The target is the archaeal addiction module toxin RelE: MSYKILPTKEFSKDFKKLDKEIQKRIKNKVEEVAKNPIRYKHLHYDLSGSCRLWIGKLRIIFSYDINKNELYLENIILGHKYR

The starting design is a minibinder of 94 residues: DLSGLSPAEQRAFLDRYEREILPLLKAQVREEFEDAVYVAKGREEAISLGRMIYNDSMDDDRAEFAGLSPGHRERGIRMVREALDELFREVILQ

This is the structural model for those sequences.
Amino acid sequence: MSYKILPTKEFSKDFKKLDKEIQKRIKNKVEEVAKNPIRYKHLHYDLSGSCRLWIGKLRIIFSYDINKNELYLENIILGHKYR
Amino acid sequence: DLSGLSPAEQRAFLDRYEREILPLLKAQVREEFEDAVYVAKGREEAISLGRMIYNDSMDDDRAEFAGLSPGHRERGIRMVREALDELFREVILQ
Repeated sequence: MSYKILPTKEFSKDFKKLDKEIQKRIKNKVEEVAKNPIRYKHLHYDLSGSCRLWIGKLRIIFSYDINKNELYLENIILGHKYR
Repeated sequence: DLSGLSPAEQRAFLDRYEREILPLLKAQVREEFEDAVYVAKGREEAISLGRMIYNDSMDDDRAEFAGLSPGHRERGIRMVREALDELFREVILQ
């Protein structure tokens, strides 16, 4: 059973600015994550905090609630540091 | 906070990290490297993306070890570096 994908306002705003090919790629990857989010490494050893996943040059920050089967898409961050 | 752990407790933390966290890291980073190769427009871009992913992952896990004694911290860093080096060679540099 896949987790319900719930993007934040911040995620959604950044997502809409991306071109369609990148949007499709993110969508496919987050659907894959939603099938089994517990296999992704948390940022903290005690399983607290969000998870981070690279997709191309972007980082997706997400978290999930195992009791509600909900996946929260928090941020999209460009990996390039020099802008 | 790891700084309050005895030497034996710090060793047990690293043993558990290697057993439970390192496999998750390796599986995820392998996917991220594979994706980088898939999307790159050539070998130079794949290496560039791979280095970004590598450094990001190394920085995260290095932060997890910051409270350990110097020897234990070095063990933790080496464990992650060796895994990331192997994956980078296997997937990015292949």

The site on RelE centres on a loop carrying K41, H44 and Y45 and a strand carrying R52, L53 and W54. The target's R25, K29, R39, K57 and R59 add further positive charge. The binder meets this surface with two helices and its N-terminal loop. All structures and binding effects described here come from computation, and only experiments could confirm them. Each mutant is made from the best design so far, the template, and is compared with it. Edits always refer to the binder.

D56Q, in helix 2, is expected to reduce affinity. The aspartate lies against target R52 and W54, forms salt bridges with R52 and R59, and hydrogen bonds to W54. Glutamine still touches W54 and finds a hydrogen bond to target Y82, but both salt bridges disappear, and binder Q28 loses contact with target L53. A neutral amide is probably a poor substitute for a carboxylate beside two arginines.

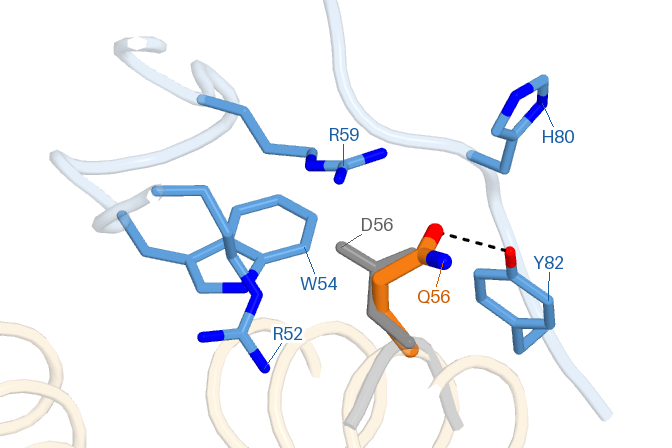
D56Q is shown with the old side chain in gray, the new one in orange, and target residues including R52, W54, R59 and Y82 in blue. Each close-up shows one of several predicted models, with close polar atoms joined by dashes; the discussion ignores those that don't recur across predictions.

With E64M, farther along helix 2, predicted affinity rises. Glutamate hydrogen bonds to target H44 and the backbone of Y45. Methionine gives up those bonds but still rests against both residues, while binder D1 gains a backbone hydrogen bond to Y45 and binder Y17 reaches target K41. These rings may suit a flexible nonpolar neighbour, which is cheaper to remove from water than a charge. E64M enters the template.

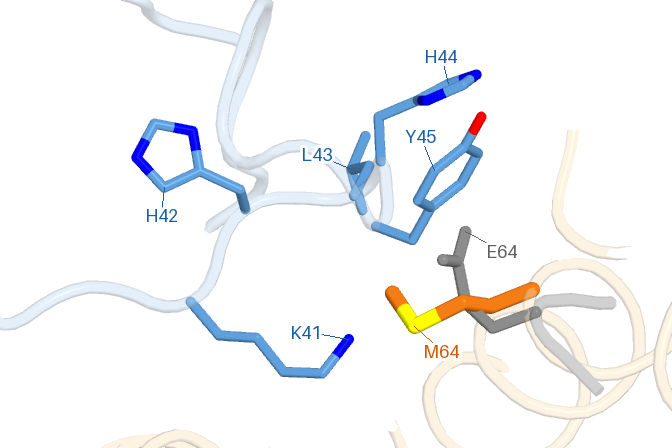
E64M is shown beside the target loop from K41 to Y45.

D1Y+M64W is predicted to be harmful. Tryptophan keeps the contacts with target H44 and Y45, extends to K41 and L47, and hydrogen bonds to the backbone of L43. At the binder's N-terminus, tyrosine leans on target Y45 in place of the backbone hydrogen bond made by D1. The added contacts do not explain the decline. The lost bond or the bulk of the indole could be responsible.

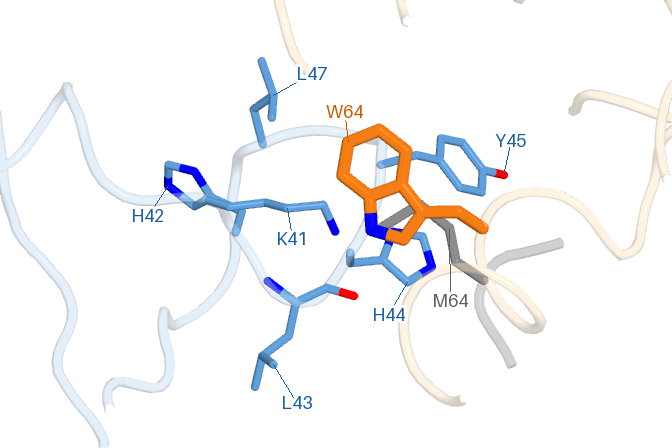
M64W is shown with target K41, L43, H44, Y45 and L47.

M52A+D56E, both in helix 2, is expected to enhance affinity. Alanine still touches target W54 but lacks methionine's contact with H80. Glutamate retains everything aspartate had, including the salt bridges to target R52 and R59 and the hydrogen bond to W54. Its extra carbon may let it reach those partners more comfortably, perhaps helped by the smaller neighbour, though neither edit can be credited alone. Both are carried forward.

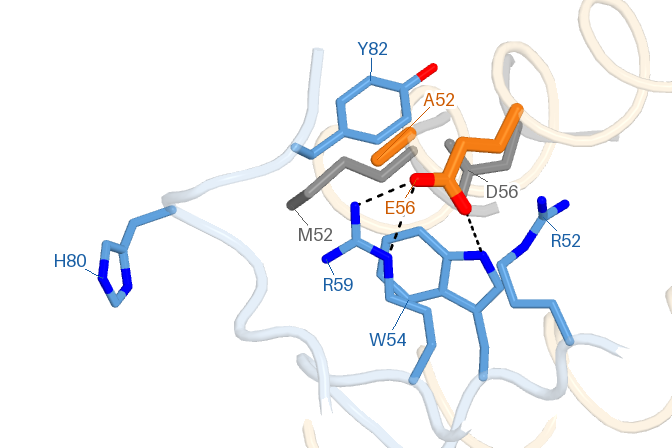
M52A and D56E appear with target R52, W54, R59 and H80.

For D35F+E56M, predicted affinity falls sharply. In the template, D35 on helix 1 pairs with target R25 and hydrogen bonds to the backbone of G56, while binder E56 engages target R52 and R59. The mutant cannot be placed reliably on RelE, so its contacts are unknown. Removing two carboxylates from such a basic interface is a likely cause.

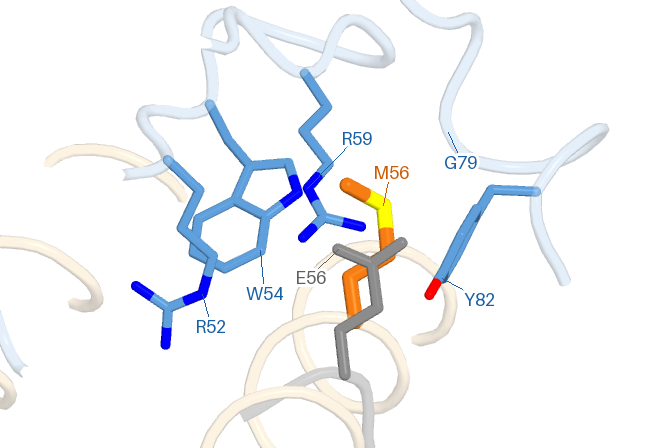
E56M is drawn with target R52, W54, R59 and Y82.

F13S+M64Q lowers predicted affinity. F13 on helix 1 and M64 on helix 2 both lie against target Y45. Serine makes no lasting contact, and glutamine keeps Y45 but loses target H44. Binder Y17 also parts from target K41. Both edits make the surroundings of the target tyrosine more polar, which suggests that its ring prefers a nonpolar cover.

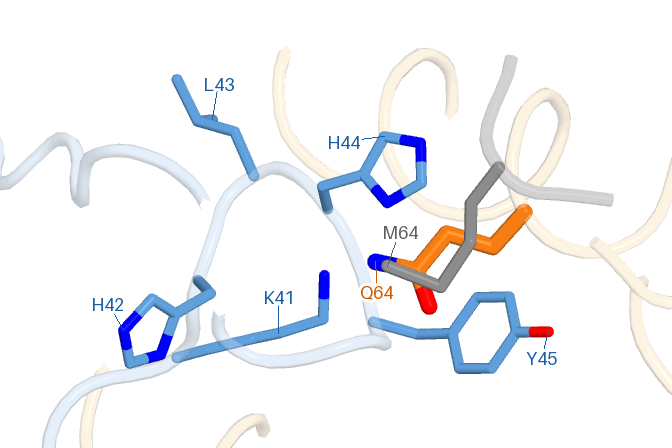
M64Q is shown alongside target residues K41 through Y45.

I53Y+N55R is predicted to be very harmful. On helix 2, I53 sits against target W54, whereas N55 has no consistent partner on RelE. The mutant yields no trustworthy bound structure. Tyrosine might crowd the target tryptophan, and arginine brings positive charge toward an already basic surface, so either edit could contribute.

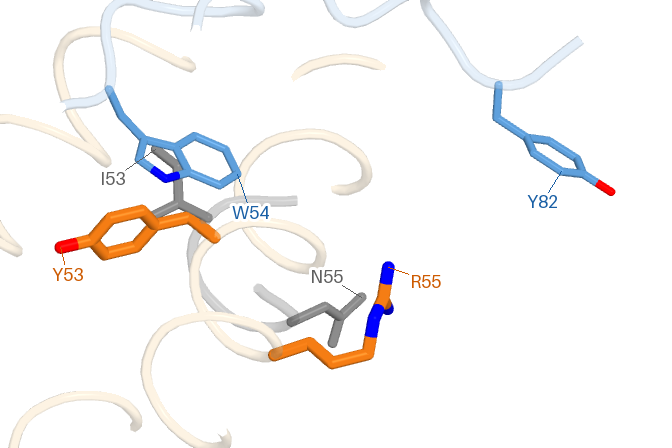
I53Y and N55R are shown with target W54 and Y82.

E56R is expected to reduce affinity greatly. The glutamate it replaces bridges target R52 and R59 and hydrogen bonds to W54. No dependable binding mode emerges for the arginine, but repulsion from the two target arginines is the natural inference. Taken with the milder loss from D56Q, this single edit argues that position 56 needs negative charge.

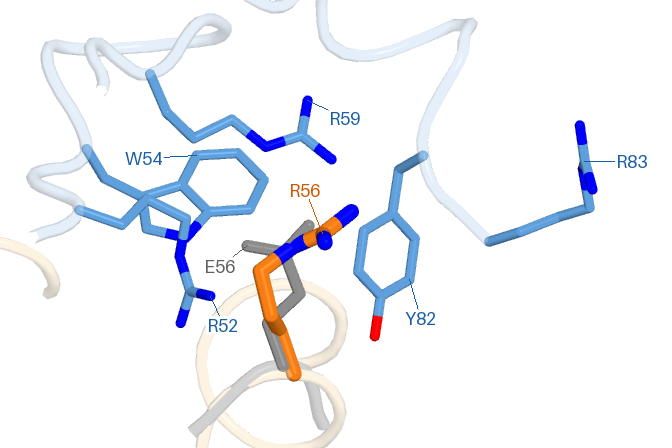
E56R, overlaid on the template's pose, is shown with target R52, W54, R59 and R83.

Predicted affinity falls with A52E+E56D. Glutamate at 52 touches target W54 as alanine does, and aspartate at 56 keeps the same links to target R52, W54 and R59. The contacts therefore offer no explanation. Shorter reach at 56 would fit the earlier gain from M52A+D56E, but a charge placed against the tryptophan could also carry a cost.

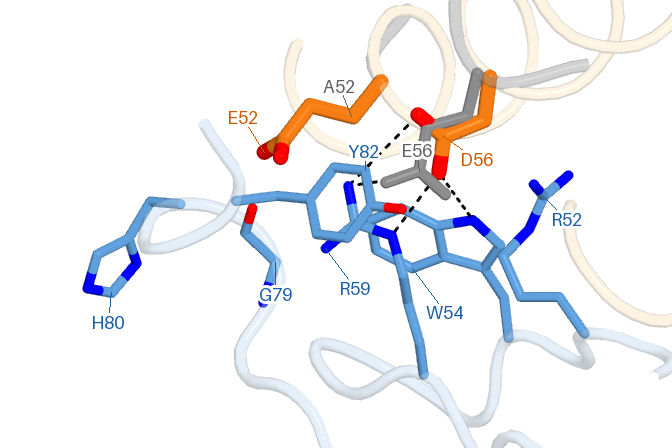
A52E and E56D are drawn with target R52, W54, R59 and H80.

I53H brings a large drop in predicted affinity. Isoleucine offers target W54 a branched hydrocarbon surface, and with histidine in its place the binder's position becomes uncertain. A flat, more polar ring probably cannot reproduce that fit, and it may also be less favourable in the helix. This makes tyrosine a plausible contributor to the I53Y+N55R result, without clearing the arginine.

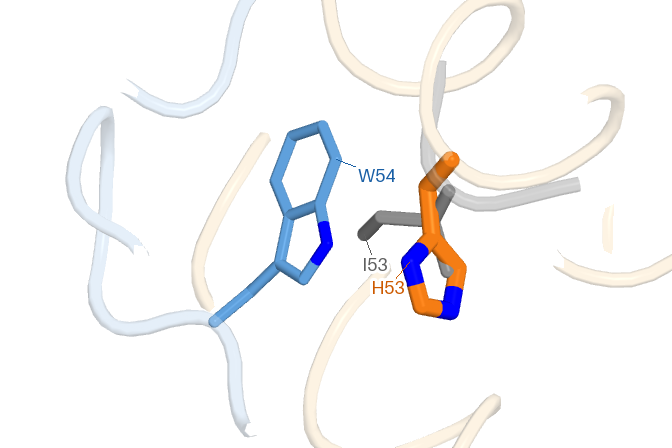
I53H is shown next to target W54.

E56D+D60S is expected to reduce affinity severely. Aspartate again preserves the partners of position 56. One helical turn away, D60 touches target L43 and forms a salt bridge with R52, and serine exchanges these for a hydrogen bond to the backbone of H44. Binder F13 also loses target Y45, and binder Y17 and I21 lose target K41. The decline is larger than in the other E56D mutant, which points toward the missing charge at 60, although D60S is not tested alone.

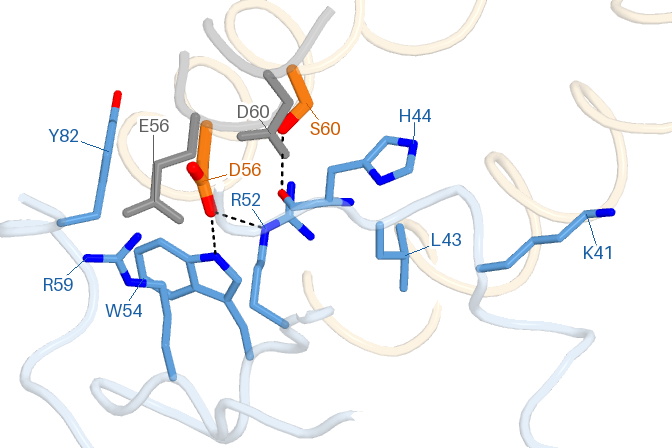
E56D and D60S appear with target L43, H44, R52, W54 and R59.

L24D+E31W, on helix 1, is predicted to be harmless, with affinity about unchanged. Aspartate keeps leucine's contact with target R39 and adds a salt bridge. Tryptophan gives up the bridge from binder E31 to that same arginine, removes a like-charge approach to target E32, and lies against target K29, L53 and I55. Meanwhile, binder F13 loses target Y45, and binder Y17 and I21 lose target K41. Gains and losses may simply cancel, and neither edit is kept.

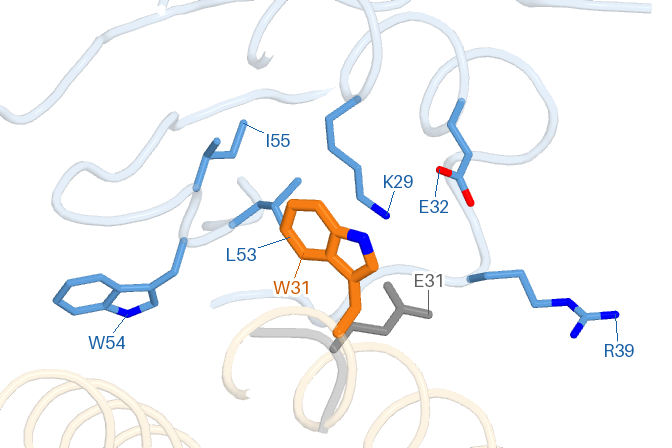
E31W is shown with target K29, E32, R39, L53 and I55.

With L49F+E56L, predicted affinity falls steeply. L49 on helix 2 normally rests against target K57, but the mutant's modelled complex is too uncertain to show what phenylalanine does there. Leucine at 56 can form neither the salt bridges to target R52 and R59 nor the hydrogen bond to W54. That loss could be sufficient, given the other results at 56, so little can be concluded about L49F.

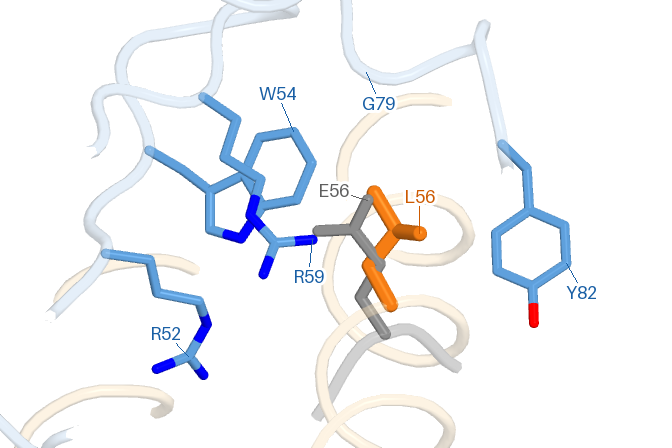
E56L is drawn beside target R52, W54, R59 and Y82.

S57H+D61Y, on helix 2, is predicted to be helpful. Serine only grazes target R52, whereas histidine lies against target K41 and hydrogen bonds to it. Tyrosine replaces the salt bridge from D61 to K41 with packing, and binder D60 picks up a salt bridge to that lysine. Binder Y17 and I21 lose K41, and binder A52 loses target W54. The pair may work by giving the lysine both a cover for its hydrocarbon stem and partners for its charged tip. Both edits join the template.

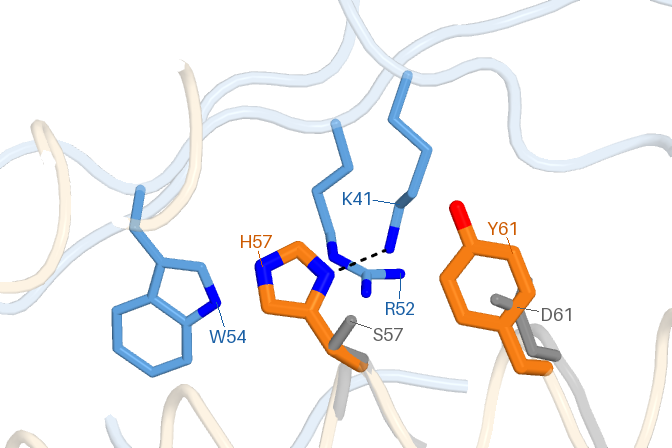
S57H and D61Y are shown with target K41, R52 and W54.

L25F+V39M, on helix 1, is expected to reduce affinity substantially. L25 touches target K41, while phenylalanine meets H42 instead. Methionine extends valine's contact with target G56 to R25 and I55. Elsewhere, binder Q28 gains target L43 and binder Y61 bonds to the backbone of target H42, but binder D1 and L2 release target Y45, and binder L24 leaves target R39. The larger side chains may be making their new contacts at the expense of the existing fit.

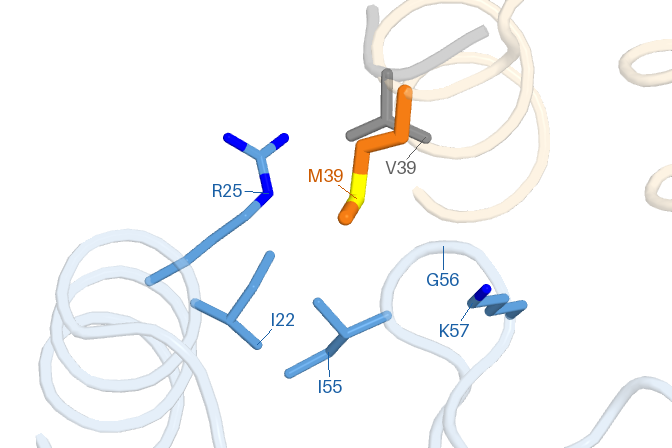
V39M appears with target R25, I55 and G56.

L24D+E32V is predicted to be strongly harmful. Aspartate trades leucine's packing against target R39 for a salt bridge. Binder E32, on helix 1, lies along target L53 and W54 and hydrogen bonds to the W54 backbone, whereas valine keeps only the packing with W54. The binder shifts: its Q28 bonds to the backbone of target R39 and its H57 meets W54, but its L2 and F13 lose target Y45 and its L25 loses target K41. Suspicion falls on E32V because L24D is tolerated alongside E31W, albeit in an earlier template.

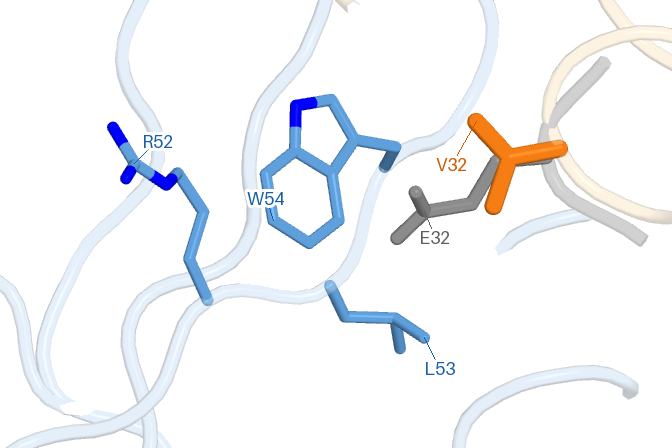
E32V is shown with target R52, L53 and W54.

Q28A+V39E causes a large fall in predicted affinity. From helix 1, Q28 hydrogen bonds to the backbones of target K41 and R52 and touches Y40 and L53, linking the loop and the strand. Alanine merely brushes target H42. Glutamate at 39 keeps target G56 and adds a salt bridge to R25. The binder moves, gaining contacts from its L25, A52 and D60 to target H42, W54 and Y45 respectively, while its D1, L2 and F13 all leave Y45. Loss of the glutamine's anchoring bonds is the likelier cause, though the two edits are not separated.

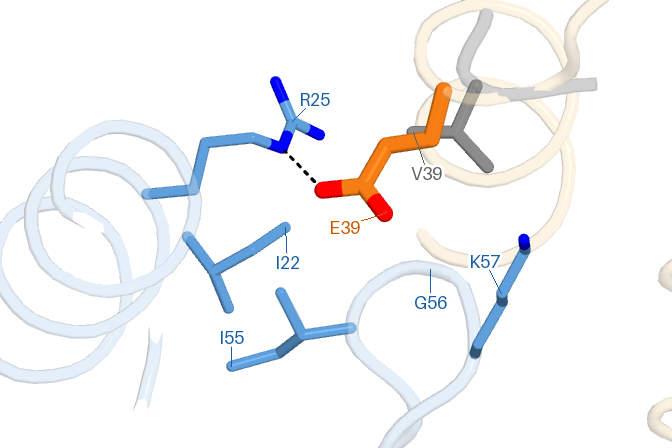
V39E is drawn with target R25, G56 and K57.

The best design overall carries M52A+D56E+S57H+D61Y+E64M, has a confidently modelled interface, and is predicted to bind far better than the start: DLSGLSPAEQRAFLDRYEREILPLLKAQVREEFEDAVYVAKGREEAISLGRAIYNEHMDDYRAMFAGLSPGHRERGIRMVREALDELFREVILQ

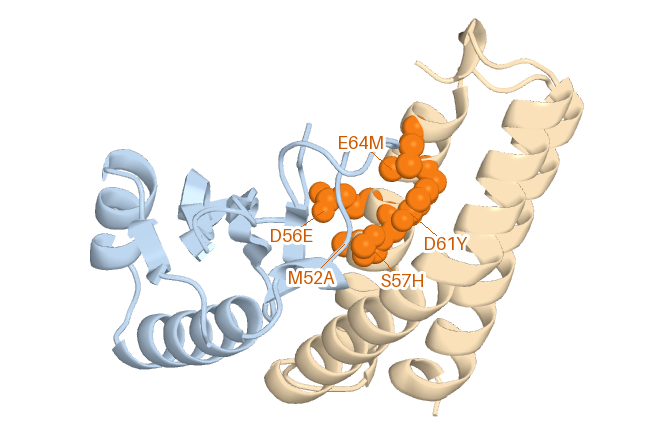
The whole final complex is shown with the target in pale blue, the binder in pale orange, and side chains that differ from the start as orange spheres.

Against RelE, the predictions favor carboxylates placed precisely beside target arginines. The clearest case is binder position 56, where glutamate engages target R52, R59 and W54. Binder D60, pairing with target K41 and R52, and binder D35, pairing with target R25, also look worth keeping. So do binder Q28 and E32, whose polar tips reach the target backbone and appear to hold helix 1 in register. The evidence for these four comes only from paired edits.

Around the target's aromatic rings, the predictions favor nonpolar side chains: isoleucine at binder position 53 against W54, and methionine at 64 with phenylalanine at 13 against Y45. Alanine at 52 does well in combination with glutamate at 56, as do histidine at 57 and tyrosine at 61 together around target K41. Binder positions 24 and 31 tolerate at least one joint change.

The predictions argue against a neutral or positive residue at 56 and against a polar ring at 53. More tentatively, they discourage shortening 28, 32 or 60, making the cover of target Y45 polar, and enlarging 25 and 39 together. An added contact or salt bridge is not expected to help much if the binder loses its established hold on the target loop and strand.